Engineer: The target is hydrogenase maturation factor HypA from Calderihabitans maritimus: MHEMSLMMQIFDIINQTISDYKVKKVKRVTLKVGKMSNVMPDSLSFCFEVLSEGTKCEGAELVIQETPLTGRCLDCQKEFTSEGFPLACPNCGSRNTRMIGGTELAIESIEAE

The starting antibody Fv, numbered sequentially along each chain, is: VH: QVQLKQSDAELVKPGASVKISCKASGYTDNYAFIHWVKQKPEQGLDWIGYIYPEEGIIKYNEKFKDKVTLTADKSSSTASMHLNSLTSEDSAVYFCKRKVLKEEYWGQGTTLTVSS VL: DILMTQSHKFMSTSVGDRVSITCKASQDIYVGVAWYQQKPGRSPKVLIYSLSKRYTGVPDRFTGSGSGTDFTLTISNVQSEDLTDYFCQQYNLFPNTFGVGTKLELK

Computed backbone of the complex, before any changes:
């Protein structure tokens, strides 16, 4: 698993935001993490703490919001949530579906001073 | 208790290469960054770079990027620094430092002398 | 690169005195400042991290302070074993950088 590498990429974005807005201190970072992203939340939190040391993120809270696996049926156009694969439409039973959510790893918000 | 044991002092000729090793004892091999630091008298300390063995992540100080190669062997808990094309400017004491959040442990240092 | 400048290479003091060693960063940094003690022939020993927090086992007489670009290590009630080298380090940004050190000597 590569949670440290992923968090380093997240910190590239955080650091750009700090620079662009002349942030004094980051208080909280909220991430959207898809249910199917194959990422361990506890490992992400550890990596955040490690990479925060000495930076304007030191002491900041990391909030992880899990997002569900979601699909769209291409036959009936219904959007649905799923507990896993295969993505079958609960409305019409079709397996002609597209995944539309559940693999995200993205910054939802940065709260700063 | 984590202890870092570095390899013995080296006396080498200009143009040669050398490998300095840093072996940890008393640790699990997860989540530690191994930093390397060069110390010359009167010049103070220079940060060379780090390796994160768990994911194989390496970062170099640009100043040392063409001089140094960092490696690690998780099975032996050993990090190594290779220095190439040695000159007298490479004569120094080299330290490894293991860091996990607030915990910090230093090796004893390895003196490298590059002499014709 | 962030330059860490210790303006005094040497400082003279006596046992029992209070001494302050200064370090100036070339740009504004947050709390990523550490102070190290190093005795001849030995590895550096961290005294202070995160600007003002004492590392485990470090006596109360060592205090870190400062903000912005100006940072200070204060040693109160100097002991004979404190007469050695001290240097600052920033770890706010890579490459991490060190001051060249201040040697504390007997007056």
């Amino acid at each position: 698993m590569h949670e440290m590498s992923l968090m380093m990429q997240i910190f590239d974005i955080i650091n750009q935001t700090i620079s662009d807005y002349k942030v004094k201190k980051v208080k909280r970072v909220t991430l959207k993490v898809g249910k199917m992203s194959n990422v361990m939340p506890d490992s992400l939190s550890f990596c955040f703490e490690v990479l925060s040391e000495g930076t304007k993120c030191e002491g900041a809270e990391l909030v992880i919001q899990e997002t569900p696996l979601t699909g769209r049926c291409l036959d009936c156009q219904k959007e649905f949530t799923s507990e896993g694969f295969p993505l079958a439409c609960p409305n019409c039973g079709s397996r002609n579906t597209r995944m539309i959510g559940g693999t995200e790893l993205a910054i939802e918000s940065i709260e700063a001073e | 208790q984590v202890q870092l044991k570095q390899s013995d002092a080296e006396l080498v000729k200009p143009g040669a290469s050398v490998k300095i090793s840093c072996k940890a004892s008393g640790y699990t091999d997860n989540y530690a960054f191994i930093h390397w630091v060069k110390q010359k008298p009167e010049q103070g300390l220079d940060w060379i770079g780090y390796i994160y063995p768990e994911e194989g992540i390496i970062k170099y100080n640009e100043k040392f990027k063409d001089k140094v190669t960092l490696t690690a062997d998780k099975s032996s808990s050993t990090a190594s620094m290779h220095l190439n094309s040695l000159t007298s400017e490479d004569s120094a004491v080299y330290f490894c430092k293991r860091k996990v959040l607030k915990e910090e442990y230093w090796g004893q240092g390895t003196t490298l002398t590059v002499s014709s | 690169d962030i330059l860490m400048t210790q303006s005094h290479k040497f400082m003279s003091t006596s046992v029992g005195d209070r001494v302050s060693i200064t370090c100036k960063a070339s740009q504004d940094i947050y709390v990523g400042v550490a102070w190290y003690q190093q005795k001849p022939g030995r590895s550096p020993k961290v005294l202070i991290y995160s600007l003002s927090k004492r590392y485990t086992g470090v006596p109360d007489r060592f205090t870190g302070s400062g903000s912005g670009t100006d940072f200070t290590l204060t040693i109160s009630n100097v002991q004979s074993e404190d007469l050695t080298d001290y240097f600052c380090q920033q770890y706010n940004l890579f490459p991490n950088t060190f001051g060249v050190g201040t040697k504390l000597e007997l007056k």

How does it sit?

Analyst: All structures here are computed models, and the binding outcomes are predicted from them, not measured. Heavy-chain Y31, F33, Y52, I57 and L101 cover a largely hydrophobic helical patch around target M4, M8, F46 and V50. Heavy-chain E55 hydrogen-bonds near the target's N-terminus, and heavy-chain K99 pairs with target E53. The light chain lies along the target's E53 to E58 loop.

Engineer: What does light-chain S52T do in CDR-L2?

Analyst: The prediction is essentially unchanged. Neither serine nor threonine makes steady contact with the target, and the starting design remains the current lead.

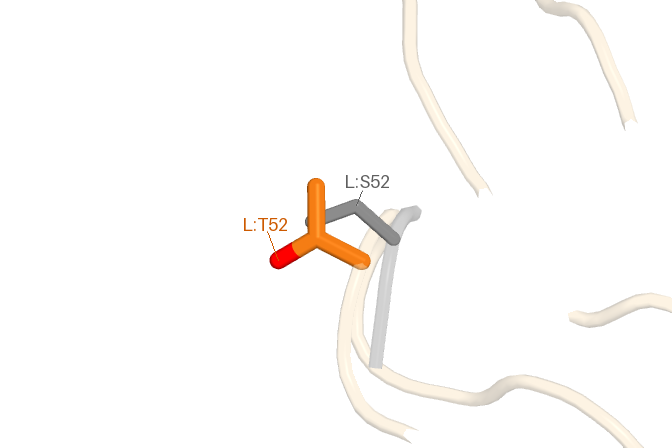
Light-chain S52T, with the old side chain gray and the new orange; target residues, otherwise blue, are too distant to appear. In every panel, a dashed line is a polar contact in that particular model; some don't hold up in repeat predictions, and the text doesn't count them.

Engineer: And light-chain V31P, in CDR-L1?

Analyst: It is predicted to bind more tightly and becomes the current lead. Valine touches only target E58, while proline also reaches G54 and T55, although neighboring light-chain Y30 loses its packing. The ring may stiffen CDR-L1 in a shape that suits the target loop.

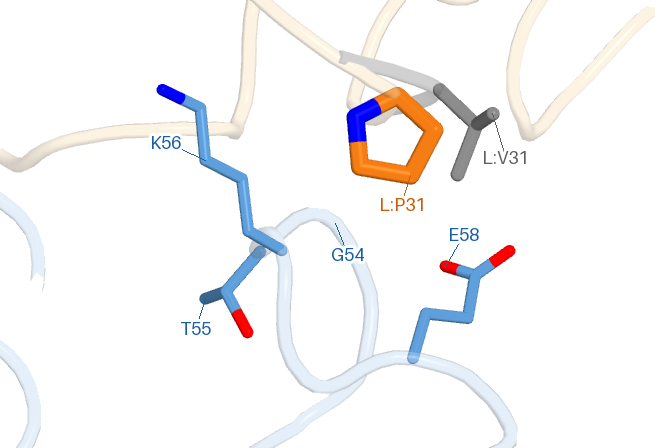
Light-chain V31P beside target G54, T55, K56 and E58.

Engineer: How about heavy-chain Y31K and F33V with light-chain Y91T?

Analyst: The predicted effect is strongly negative. The lysine still meets target F46, and the threonine trades packing for a hydrogen bond to target G54. The valine loses phenylalanine's contacts with target M4, M8 and V50. Uncovering that hydrophobic patch is a plausible cause, though the round doesn't isolate it.

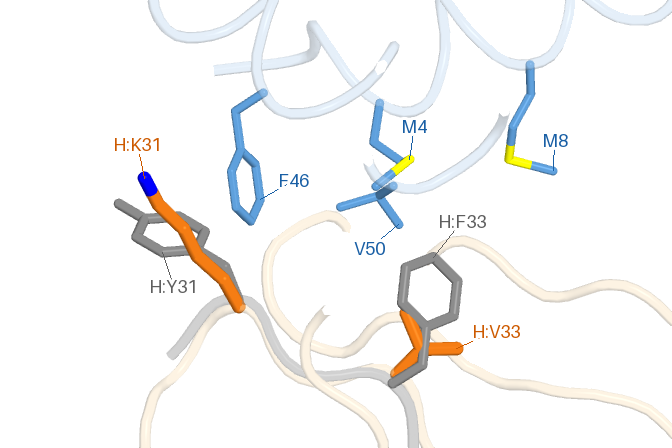
Heavy-chain F33V and Y31K with target M4, M8, F46 and V50.

Engineer: What happens with light-chain G32L?

Analyst: It comes out far behind in the prediction. Glycine's backbone hydrogen-bonds to that of target G54, an approach that may leave no room for leucine. The variant can't be placed reliably, so crowding is only an inference.

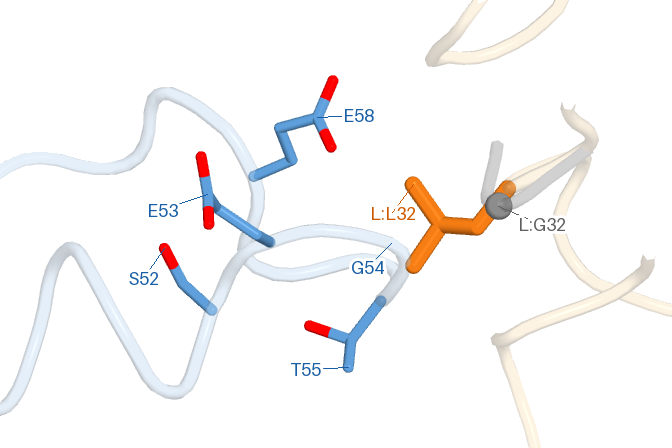
Light-chain G32L laid onto the earlier pose, near target E53, G54, T55 and E58.

Engineer: What about light-chain S52T on the current lead?

Analyst: It is about level by the score and isn't kept. Again, neither side chain engages the target.

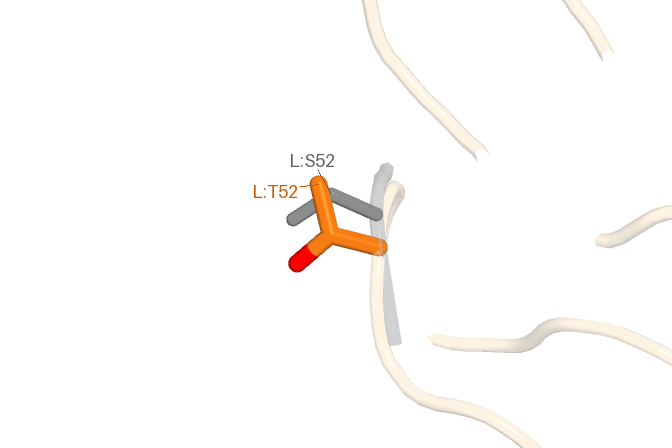
Light-chain S52T, with no target residue close enough to draw.

Engineer: And heavy-chain F33W, Y50R and K102Y?

Analyst: Together they are predicted to impair binding. Tryptophan keeps target M4 but loses M8 and V50, suggesting that a larger ring fits less well. The arginine grazes target L51 instead of M8, and the new tyrosine's closer contact with target E53 doesn't rescue the combination.

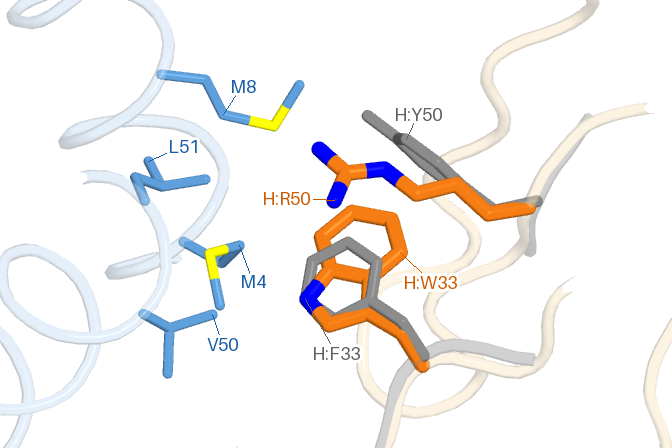
Heavy-chain F33W and Y50R with target M4, M8, V50 and L51.

Engineer: What does heavy-chain E55P do in CDR-H2?

Analyst: It is predicted to bind far more weakly. Despite the like charge of target E3 nearby, glutamate hydrogen-bonds to the backbone of target E3, M4 and S5 and to the S5 side chain, probably capping the start of that helix. Proline can't do this and merely rests against target M1. Heavy-chain K99 also loses its salt bridge.

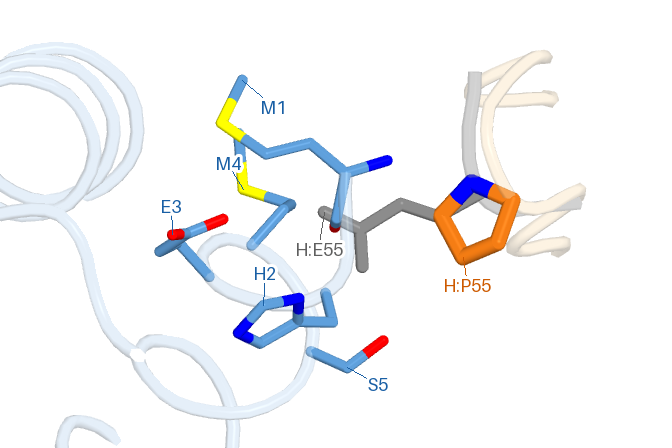
Heavy-chain E55P beside target M1 through S5.

Engineer: How do heavy-chain F33Y, Y52E and K102Q fare?

Analyst: They are far inferior by the score. With no dependable pose, contacts can't explain why. Two of the substitutions add polarity where aromatic rings cover target M4, which may be costly.

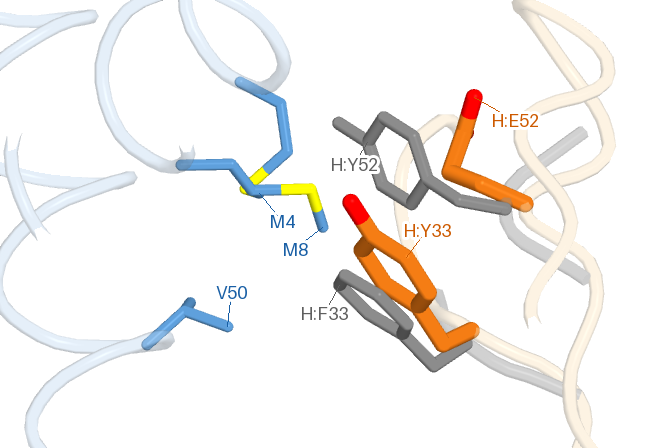
Heavy-chain F33Y and Y52E laid onto the earlier pose, with target M4, M8 and V50.

Engineer: And light-chain S52T with N92S and P95S in CDR-L3?

Analyst: This set comes out ahead in the prediction, and all three enter the current lead. Light-chain positions 92 and 32 lose their hydrogen bonds to target G54, while light-chain 52 and 95 still make no steady contact. However, light-chain D28 gains a salt bridge to target K56, light-chain Y30 hydrogen-bonds to that lysine, and light-chain L93 meets target V50. The loops may settle differently, but no single substitution can take the credit.

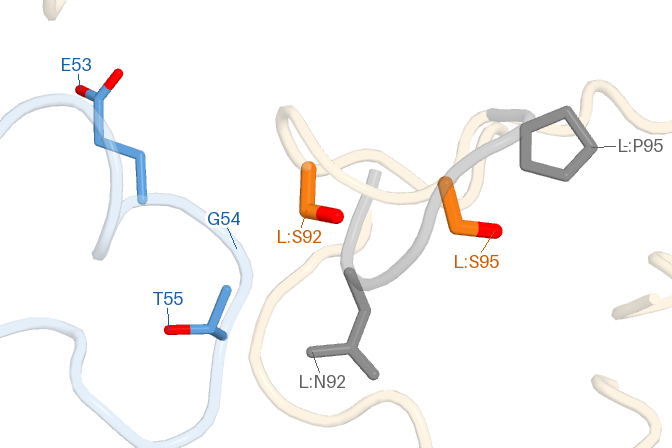
Light-chain N92S and P95S near target E53, G54 and T55, with the old binder laid onto the new pose.

Engineer: What about heavy-chain Y50N and V100T with light-chain G32K?

Analyst: They are predicted to impair binding severely. The lysine pairs with target E58, but the pose shifts, heavy-chain positions 33 and 50 lose target M8, and the bonds to target K56 disappear. The new salt bridge apparently can't cover those losses.

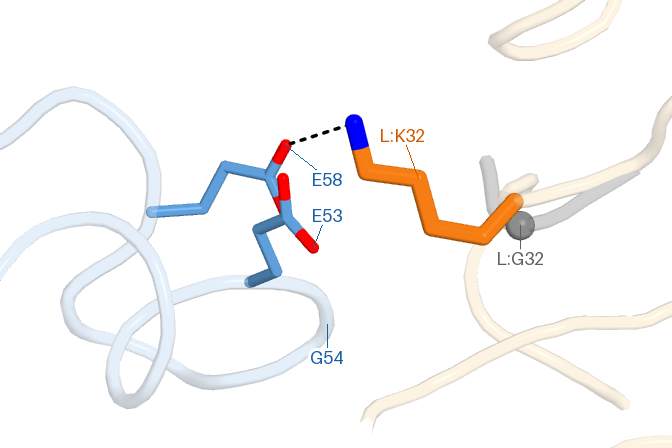
Light-chain G32K near target E53, G54 and E58, with the old binder laid onto the new pose.

Engineer: And heavy-chain K99H, V100L and L101N, all in CDR-H3?

Analyst: The predicted effect is roughly neutral, so the current lead stays. Histidine holds target E53 by a hydrogen bond instead of a salt bridge. Asparagine gives up packing against target F46, E49 and V50, but the new leucine picks up F46, perhaps compensating.

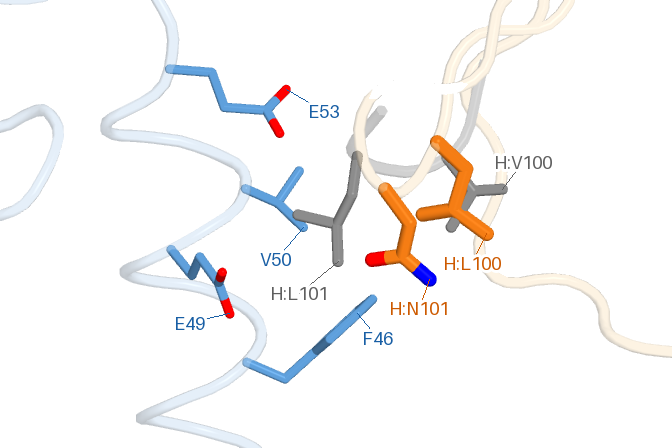
Heavy-chain L101N and V100L with target F46, E49, V50 and E53.

Engineer: What comes of heavy-chain Y31K and E54A with light-chain Y91R?

Analyst: They roughly tie with the current lead in the prediction and aren't kept. Lysine retains target F46, probably through its long hydrocarbon stem, and heavy-chain position 54 has no lasting contact either way. Arginine swaps packing against target G54 for a salt bridge with target E53.

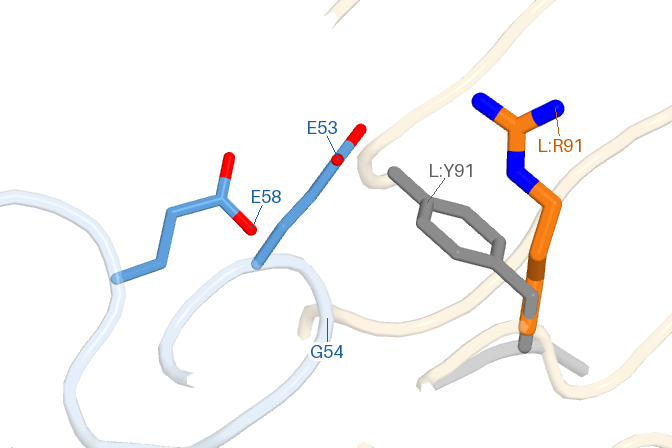
Light-chain Y91R with target E53, G54 and E58.

Engineer: How about heavy-chain Y31V and Y52V with light-chain G32S?

Analyst: That design is inferior by the score. Serine hydrogen-bonds to target G54 and heavy-chain V31 touches target M4 and F46. But heavy-chain V52 loses M4, and heavy-chain F33 slips off target V50. The lost aromatic packing may outweigh the gains.

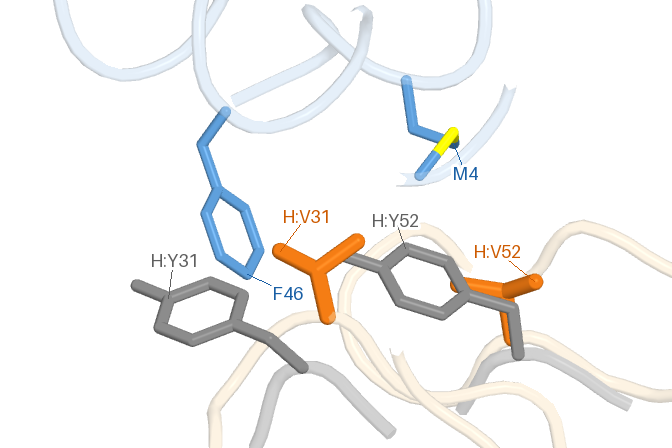
Heavy-chain Y31V and Y52V with target M4 and F46.

Engineer: And heavy-chain Y52V with light-chain G32Y and S50R?

Analyst: Binding is predicted to be much weaker. Valine again loses target M4. Tyrosine and arginine both reach target G54 and T55, but the pose shifts and the bonds to target K56 and E58 go. Added bulk may be displacing the light chain.

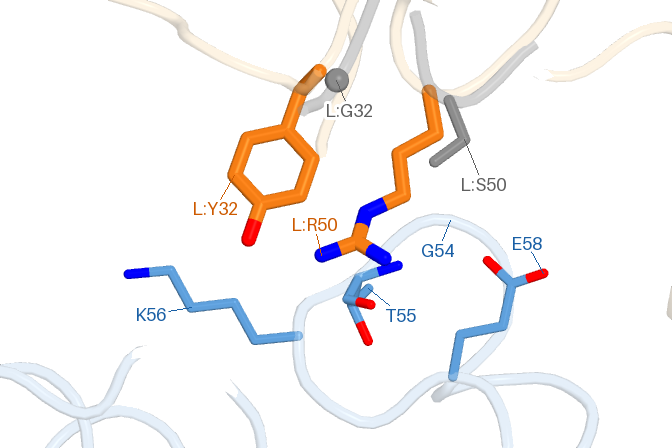
Light-chain S50R and G32Y near target G54, T55, K56 and E58, with the old binder laid onto the new pose.

Engineer: What about heavy-chain K99H with light-chain Y30L and Y91F?

Analyst: The prediction hardly moves, and the current lead stays. Histidine again hydrogen-bonds to target E53, and phenylalanine lies against E53 rather than G54. Leucine preserves the hydrogen bond to target K56, which involves backbone and so seems not to need tyrosine.

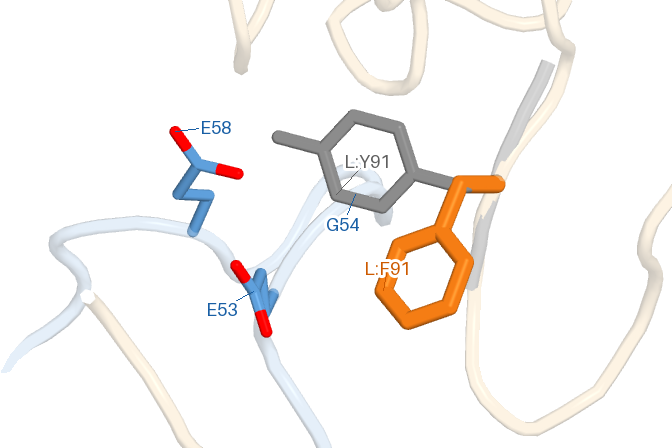
Light-chain Y91F with target E53, G54 and E58.

Engineer: Which design is best overall?

Analyst: The one carrying light-chain V31P, S52T, N92S and P95S. Its interface is confidently modelled, and it is predicted to bind far more tightly than the start: VH: QVQLKQSDAELVKPGASVKISCKASGYTDNYAFIHWVKQKPEQGLDWIGYIYPEEGIIKYNEKFKDKVTLTADKSSSTASMHLNSLTSEDSAVYFCKRKVLKEEYWGQGTTLTVSS VL: DILMTQSHKFMSTSVGDRVSITCKASQDIYPGVAWYQQKPGRSPKVLIYSLTKRYTGVPDRFTGSGSGTDFTLTISNVQSEDLTDYFCQQYSLFSNTFGVGTKLELK

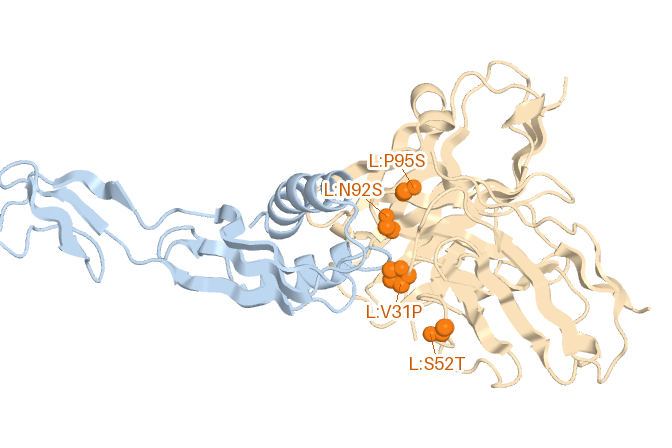
The final complex, target pale blue and binder pale orange, with side chains that differ from the start as orange spheres.

Engineer: So what does this target want from a binder?

Analyst: The predictions favor hydrophobic cover over target M4, M8 and V50, with phenylalanine at heavy-chain 33 and tyrosines at heavy-chain 50 and 52, though that evidence comes from combined substitutions. They also favor glutamate at heavy-chain 55 to hydrogen-bond the helix start. Along the target loop, they prefer light-chain P31 and G32, in a pose where light-chain D28 pairs with target K56 and light-chain L93 and F94 cover target L51.

Heavy-chain 31 and 99 and light-chain 30 and 91 look more tolerant, in combinations that preserve contact with target F46, E53 and K56. The predictions argue against bulk at light-chain 32, proline at heavy-chain 55, and shrinking, enlarging or adding polarity to the ring at heavy-chain 33.